# Substitutions in a minibinder against an EthD family reductase

The surface that the binder covers on its target, a bacterial EthD family reductase, is mostly helical, with adjoining strands and loops. It combines charged lysine and glutamate side chains with nonpolar ones such as methionine and phenylalanine. The binder is a helical miniprotein of 82 residues.

Target sequence: MIHFVAFYKHPEDVAAFDKAYWETHIPLIKKVPGLQNVAAHKFWPGKEGPAPYYMMAVLSFADKDAFKAGMKSPEMAEAGANLMSFAKGFVEFQTTETVTGA

Starting binder sequence: MSLSSRRRRRLIRILIRALEEALESENPREAVEAVWESAITVVEEEGSDEPPAFRFDFKYSDNMKEVLRRLIRRLERVLRRM

Predicted structure:
Amino acid sequence: MIHFVAFYKHPEDVAAFDKAYWETHIPLIKKVPGLQNVAAHKFWPGKEGPAPYYMMAVLSFADKDAFKAGMKSPEMAEAGANLMSFAKGFVEFQTTETVTGA
Amino acid sequence: MSLSSRRRRRLIRILIRALEEALESENPREAVEAVWESAITVVEEEGSDEPPAFRFDFKYSDNMKEVLRRLIRRLERVLRRM
């Protein structure tokens, strides 16, 4: 399974970020073809203060072909452009593959 | 024009607009983060050998705006050939 992971640093205006994310961004993400799941995870505080990130979002695709189809969809590009309107400068992305650790 | 060609044109236009908006940013590299992989995927599917150079420049270039202008021109060429 392929996961496209967004790491969000701490927004200056958390209420504005949450509103844009849940009310506008998530509906756009849900239109992406081949997306099996989207989950948002908030970080617990670190040992010496806040974690380096506020939240991470995990977008799950069945395999490389589904991931590539999703990434080249207009729906994903529209969602990405929307994200840049409110999260520019404090979001980072990584693509991961599930490895079995049973 | 086929439905798949119309969707691909729409994708490319969205990407070009997002890259053009990033040119106005104080930090162009961060401004394109959400669309960068999609843009590189389009160039890769066109059969170009440029994707490794774009990936290197995305990470390390001191002149990100020039990298973005090159990518925009490449995407515009793809769009014109469709």
């Amino acid at each position: 399974m392929i996961h496209f992971v967004a790491f969000y640093k701490h927004p200056e205006d958390v209420a504005a970020f949450d509103k844009a994310y849940w009310e506008t961004h998530i509906p756009l993400i849900k239109k992406v073809p081949g997306l099996q799941n989207v989950a948002a995870h908030k970080f617990w505080p670190g040992k010496e203060g806040p974690a380096p990130y506020y939240m991470m979002a995990v977008l799950s695709f069945a395999d490389k072909d589904a991931f590539k189809a999703g990434m080249k969809s207009p729906e994903m590009a529209e969602a990405g452009a929307n994200l840049m309107s409110f999260a520019k400068g404090f979001v980072e992305f990584q693509t991961t593959e599930t490895v079995t650790g049973a | 024009m086929s439905l798949s060609s119309r969707r691909r044109r729409r994708l490319i236009r969205i990407l070009i607009r997002a890259l053009e908006e990033a040119l106005e940013s104080e930090n162009p590299r961060e401004a394109v983060e959400a669309v960068w992989e999609s843009a590189i995927t389009v160039v890769e599917e066109e059969g170009s050998d440029e994707p490794p150079a774009f990936r290197f420049d995305f990470k390390y270039s001191d002149n990100m705006k020039e990298v973005l202008r090159r990518l925009i021109r490449r995407l515009e060429r793809v769009l014109r050939r469709m």

All structures and effects on binding described here are computed rather than measured.

## Trial 1: E33R

In the prediction, the E33R variant seems to bind less strongly than the starting design. The substitution reverses a charge in binder helix 2, but neither design is placed reliably on the target, so contacts cannot explain the difference. Glu33 stays.

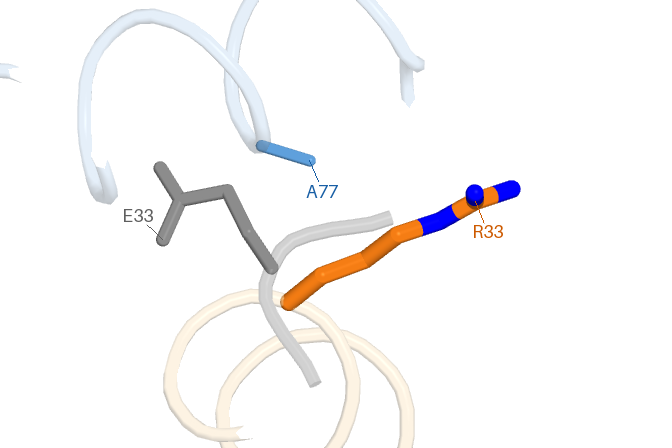
E33R near target Ala77, with the old binder laid onto the new pose, the old side chain in gray, the new one in orange and the target in blue. Throughout, dashed lines are the polar contacts of just the one model drawn; some don't hold up in repeat predictions, and the text doesn't count them.

## Trial 2: T41Y

T41Y is predicted to be highly favorable for binding. The binder now adopts a well-defined pose, with Tyr41 in helix 3 lying against target Lys68, Met71 and Lys72. The aromatic ring probably offers the methionine and the lysines' hydrocarbon stems a broad surface that threonine lacks. This variant becomes the best design so far.

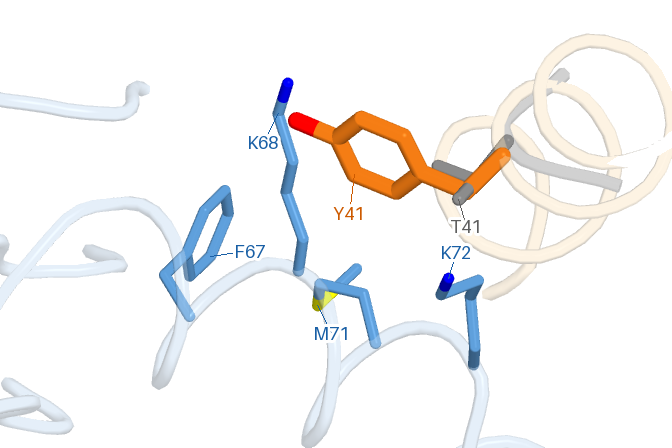
T41Y with target Phe67, Lys68, Met71 and Lys72.

## Trial 3: A31Q and A34M

The A31Q/A34M variant is expected to show far weaker binding than the best design so far. Beforehand, binder Ala31 touches target Lys88, and binder Ala34 sits against target Gly80, Leu83 and Phe93. With the longer side chains, the pose becomes uncertain. Crowding at either position could be responsible, and both alanines stay.

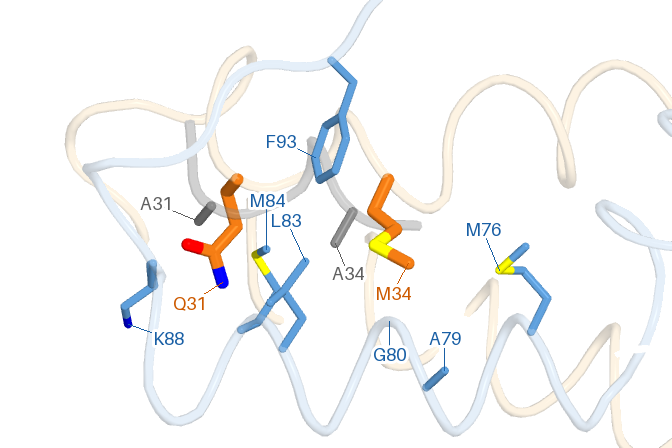
A31Q and A34M with target Gly80, Leu83, Lys88, Phe93 and their neighbors.

## Trial 4: L11A

With L11A, predicted binding goes up sharply. Leu11 in binder helix 1 touches target Lys72 and Pro74, whereas alanine touches only the proline. Elsewhere, binder Glu37 gains target Phe4 and binder Val42 gains target Lys72, while binder Glu33 and Ala34 lose target Phe93. The smaller side chain may let the helices settle more comfortably on the target. L11A is carried forward.

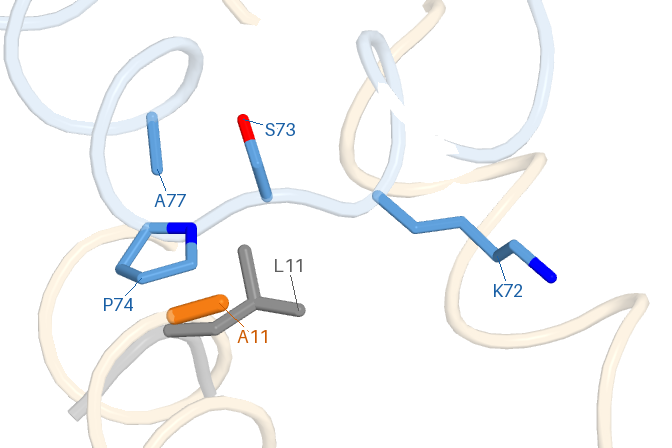
L11A with target Lys72, Ser73, Pro74 and Ala77.

## Trial 5: R7Y and I14W

The main point about R7Y with I14W is that the pair greatly weakens the modelled interaction. In the best design so far, binder Arg7 rests on target Pro74 and forms a salt bridge with Glu75, while binder Ile14 lies against target Ala77 and Glu78. The variant has no reliable placement, perhaps because of the lost charge, the added bulk or both. Neither substitution is kept.

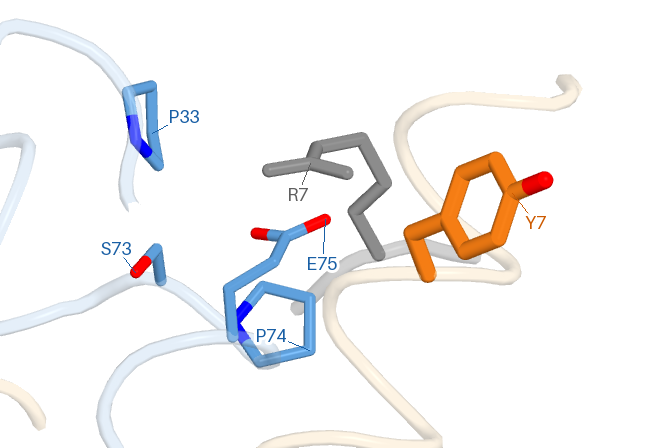
R7Y near target Pro33, Ser73, Pro74 and Glu75, with the variant laid onto the earlier design's pose.

## Trial 6: V42I and E45D

The V42I/E45D variant appears, as modelled, to bind more strongly than the best design so far. Both helix 3 positions keep their contact with target Lys72, and Asp45 preserves the salt bridge to it. Binder Glu33 gains target Val91 and Glu92, binder Glu37 loses target Phe4, and binder Arg8 approaches the like-charged target Lys72. A larger hydrophobe and a shorter acid may fit better around this lysine, although their effects cannot be separated. Both are carried forward.

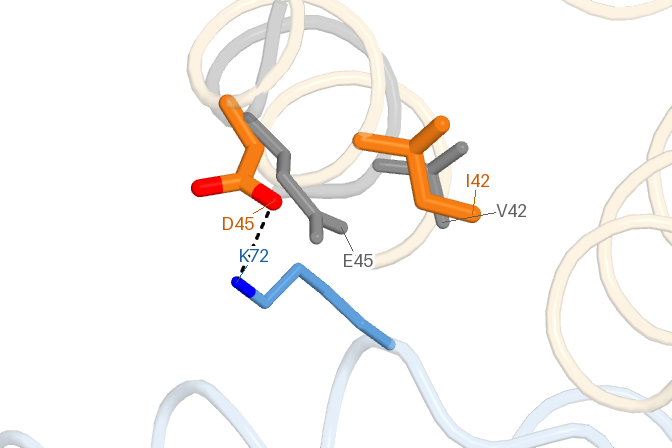
V42I and E45D with target Lys72.

## Trial 7: L15W

L15W is computed to be highly unfavorable for binding. Leucine and tryptophan at this helix 1 position both touch target Ala77, so the contacts do not explain the loss. The large indole ring may be hard to accommodate so close to the target helix. Leu15 stays.

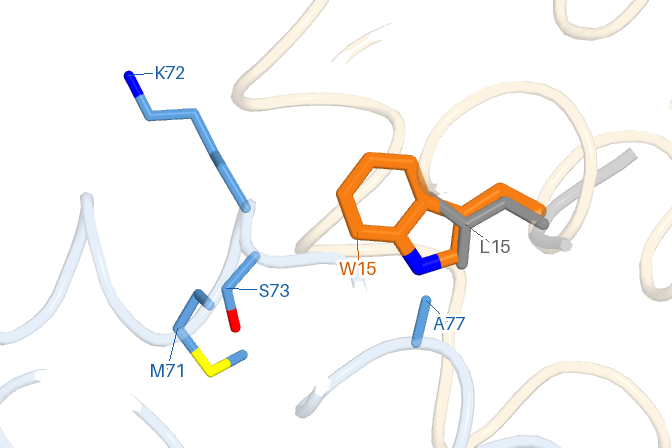
L15W with target Met71, Lys72, Ser73 and Ala77.

## Trial 8: A34L

The A34L variant is expected to bind more weakly than the best design so far. In this binder loop, leucine keeps alanine's contacts with target Gly80, Leu83 and Phe93 and also reaches target Phe4 and Met76. Glycine allows a close approach, so the extra bulk may cost more in fit than the new contacts return. Ala34 stays.

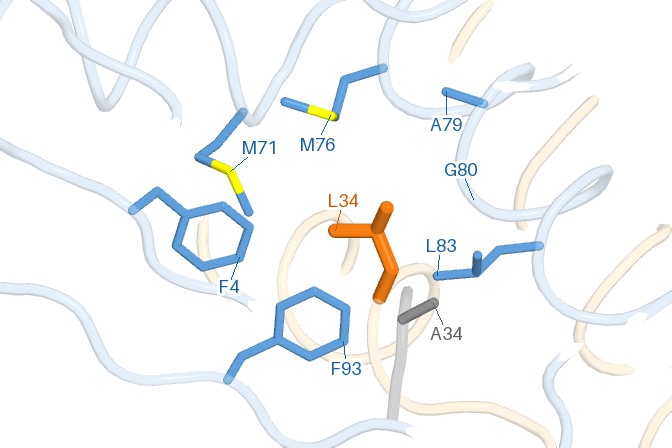
A34L with target Phe4, Met76, Gly80, Leu83, Phe93 and their neighbors.

## Trial 9: R10K and W36A

With R10K and W36A, predicted binding goes down. Binder Lys10 still touches target Pro74 but lacks arginine's salt bridge to target Glu78, and binder Glu37 regains target Phe4. Binder position 36 makes no consistent target contact in either form, though tryptophan might support the binder's own fold. The loss cannot be assigned to one substitution here, and both are dropped.

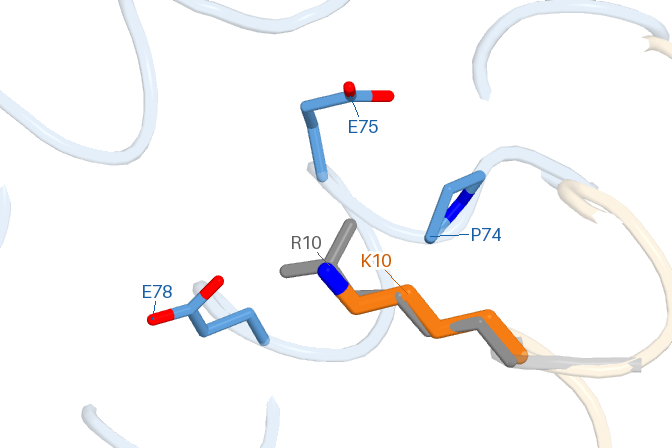
R10K with target Pro74, Glu75 and Glu78.

## Trial 10: A18N and A34I

The key finding for A18N with A34I is a much weaker predicted interaction. Binder position 18 trades target Met84 for Ala81. Binder Ile34 gains target Phe4 and Met76 but loses Leu83, and binder Glu33 loses target Glu92. A polar amide near methionine and a branched side chain in a close-fitting site are both plausible causes. Neither is kept.

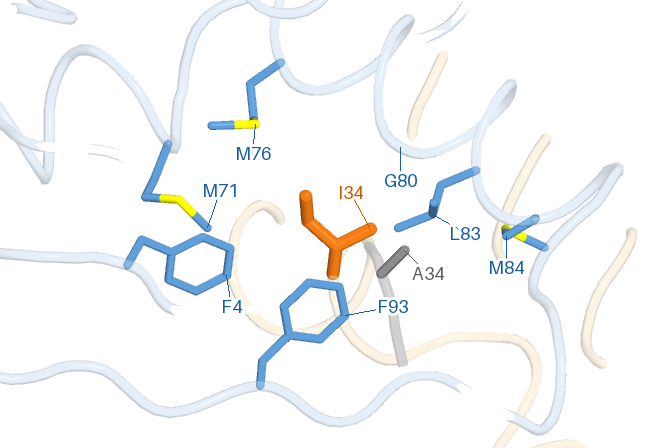
A34I with target Phe4, Met76, Gly80, Leu83, Phe93 and their neighbors.

## Trial 11: S38N

In the prediction, the S38N variant seems to bind less strongly than the best design so far. Both serine and asparagine hydrogen-bond to the backbone of target Met71. Binder Ile14 gains target Pro74, while binder Glu33 loses target Val91 and Glu92, which suggests that making the same bond with a longer side chain shifts the binder. Ser38 stays.

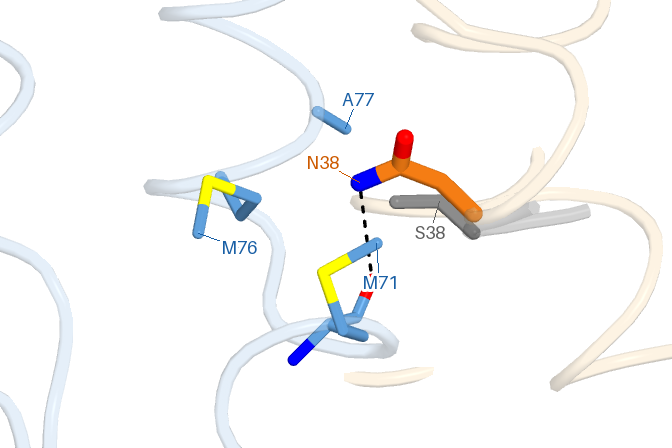
S38N with target Met71, Met76 and Ala77.

## Trial 12: E33H

E33H is predicted to be unfavorable for binding. Binder Glu33 lies along target strand residues Val91, Glu92 and Phe93 and hydrogen-bonds to the Phe93 backbone. Histidine loses both that bond and the Val91 contact, which probably accounts for the decline. Glu33 stays.

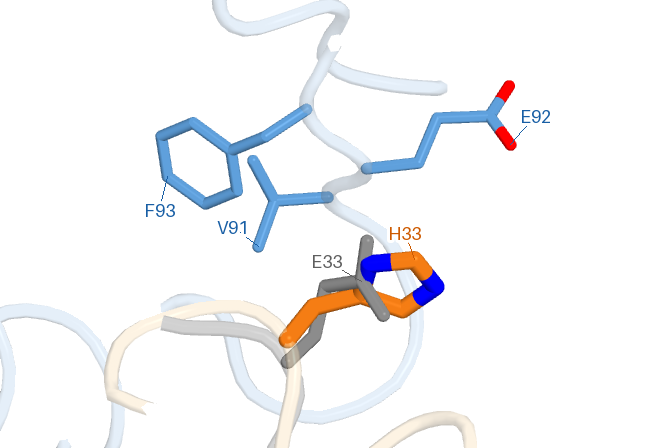
E33H with target Val91, Glu92 and Phe93.

## Trial 13: E37I and S38N

The E37I/S38N variant is expected to show weaker binding than the best design so far. Binder Glu37 only grazes target Phe4, Met71 and Thr95, whereas isoleucine rests against Met71. Binder Asn38 retains the hydrogen bond to that methionine's backbone. S38N alone is also predicted to be unfavorable, and the added nonpolar contact does not appear to make up for it. Both are dropped.

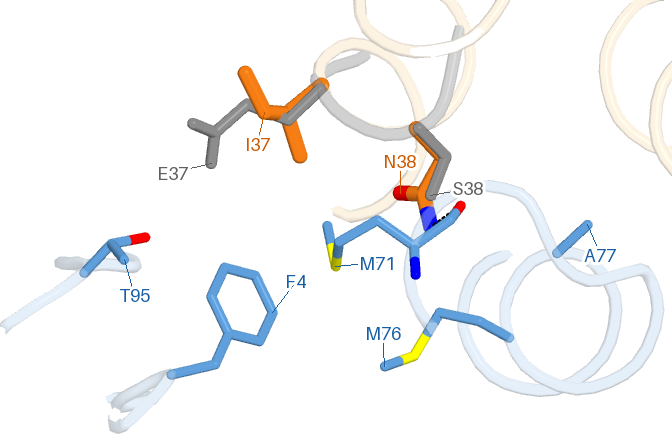
E37I and S38N with target Phe4, Met71, Met76, Ala77 and Thr95.

## Trial 14: V35I

With V35I, predicted binding stays about the same. Binder loop residue Val35 touches target Gly80 and Met84. Isoleucine keeps only the glycine contact, while binder Ile14 gains target Pro74, and these changes may offset each other. Val35 stays.

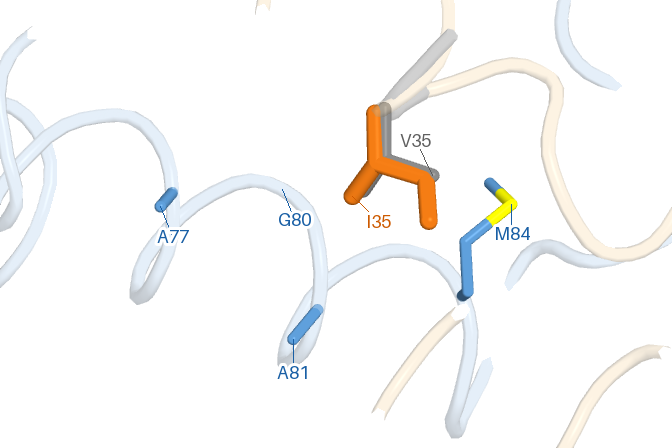
V35I with target Ala77, Gly80, Ala81 and Met84.

## Trial 15: R10K and F58M

The main point about R10K with F58M is that the pair leaves the modelled interaction about as strong as before. Binder Lys10 again keeps target Pro74 without the salt bridge to Glu78, and binder Glu33 loses target Val91 and Glu92. Position 58, in binder helix 4, has no lasting target contact in either form. Unless methionine compensates indirectly, the lost contacts seem dispensable, which points tentatively to W36A as the cost in trial 9. The pair is not carried forward.

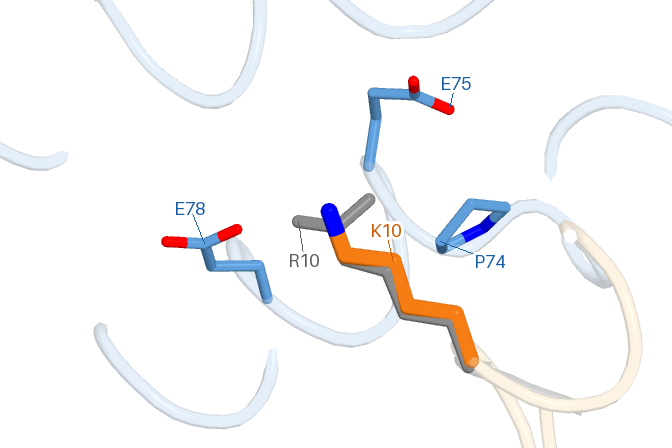
R10K beside target Pro74, Glu75 and Glu78.

## Trial 16: R7Y

The R7Y variant appears, as modelled, to bind less strongly than the best design so far. Tyrosine lies against target Ser73, Pro74 and Glu75 and replaces the salt bridge to Glu75 with a hydrogen bond. Binder Arg8 is no longer close to target Lys72, and binder Glu33 loses target Val91 and Glu92. A neutral hydroxyl is probably a poorer partner for target Glu75 than a positive charge. Arg7 stays.

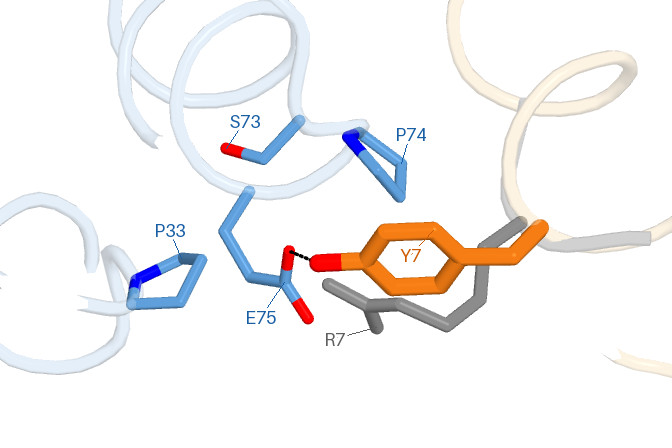
R7Y with target Pro33, Ser73, Pro74 and Glu75.

## Trial 17: A34N and V35Y

Together, A34N and V35Y are computed to be highly unfavorable for binding. Binder Asn34 hydrogen-bonds to the backbone of target Gly80 and touches Met84 and Phe93, but loses Leu83. Binder Tyr35 keeps target Met84 but loses Gly80, and binder Glu33 loses target Val91 and Glu92. Either larger side chain could disturb the loop's close fit, and neither is kept.

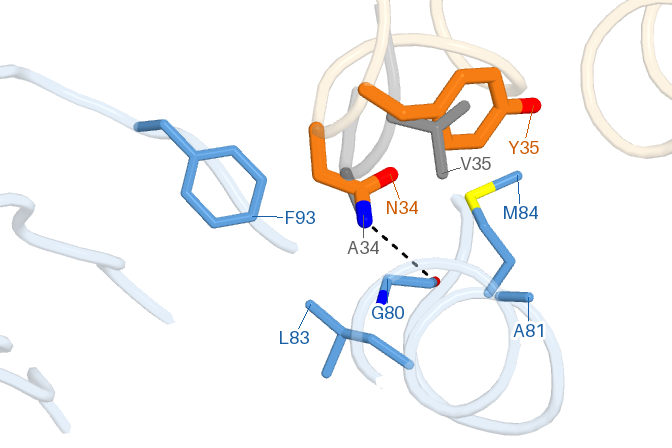
A34N and V35Y with target Gly80, Ala81, Leu83, Met84 and Phe93.

## The final design

The best design overall carries L11A, T41Y, V42I and E45D. It is predicted to bind far better than the starting design, and its interface is modelled with confidence.

Final binder sequence: MSLSSRRRRRAIRILIRALEEALESENPREAVEAVWESAIYIVEDEGSDEPPAFRFDFKYSDNMKEVLRRLIRRLERVLRRM

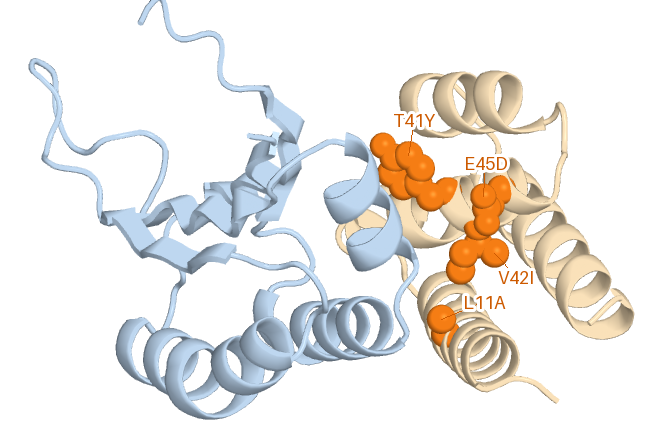
The whole final complex, with the target in pale blue, the binder in pale orange and the side chains that differ from the start as orange spheres.

## What this target wants from a binder

The predictions most clearly favor tyrosine at binder position 41, against target Phe67, Lys68, Met71 and Lys72, and a small side chain at binder position 11, against target Pro74. Around target Lys72, they favor binder Ile42 and Asp45 as a pair.

Among polar contacts, they favor binder Arg7 opposite target Glu75, with binder Glu33 and Ser38 hydrogen-bonding to the backbones of target Phe93 and Met71, respectively. The salt bridge from binder Arg10 appears less important.

Near target Ala77 and Gly80, they favor modest nonpolar side chains on the binder: leucine at 15, alanine at 34, and valine or isoleucine at 35. They argue against tryptophan at 15 and against enlarging position 34, where every replacement accompanies a predicted loss, although only leucine is tested alone. On this surface, touching more target residues does not by itself improve predicted binding.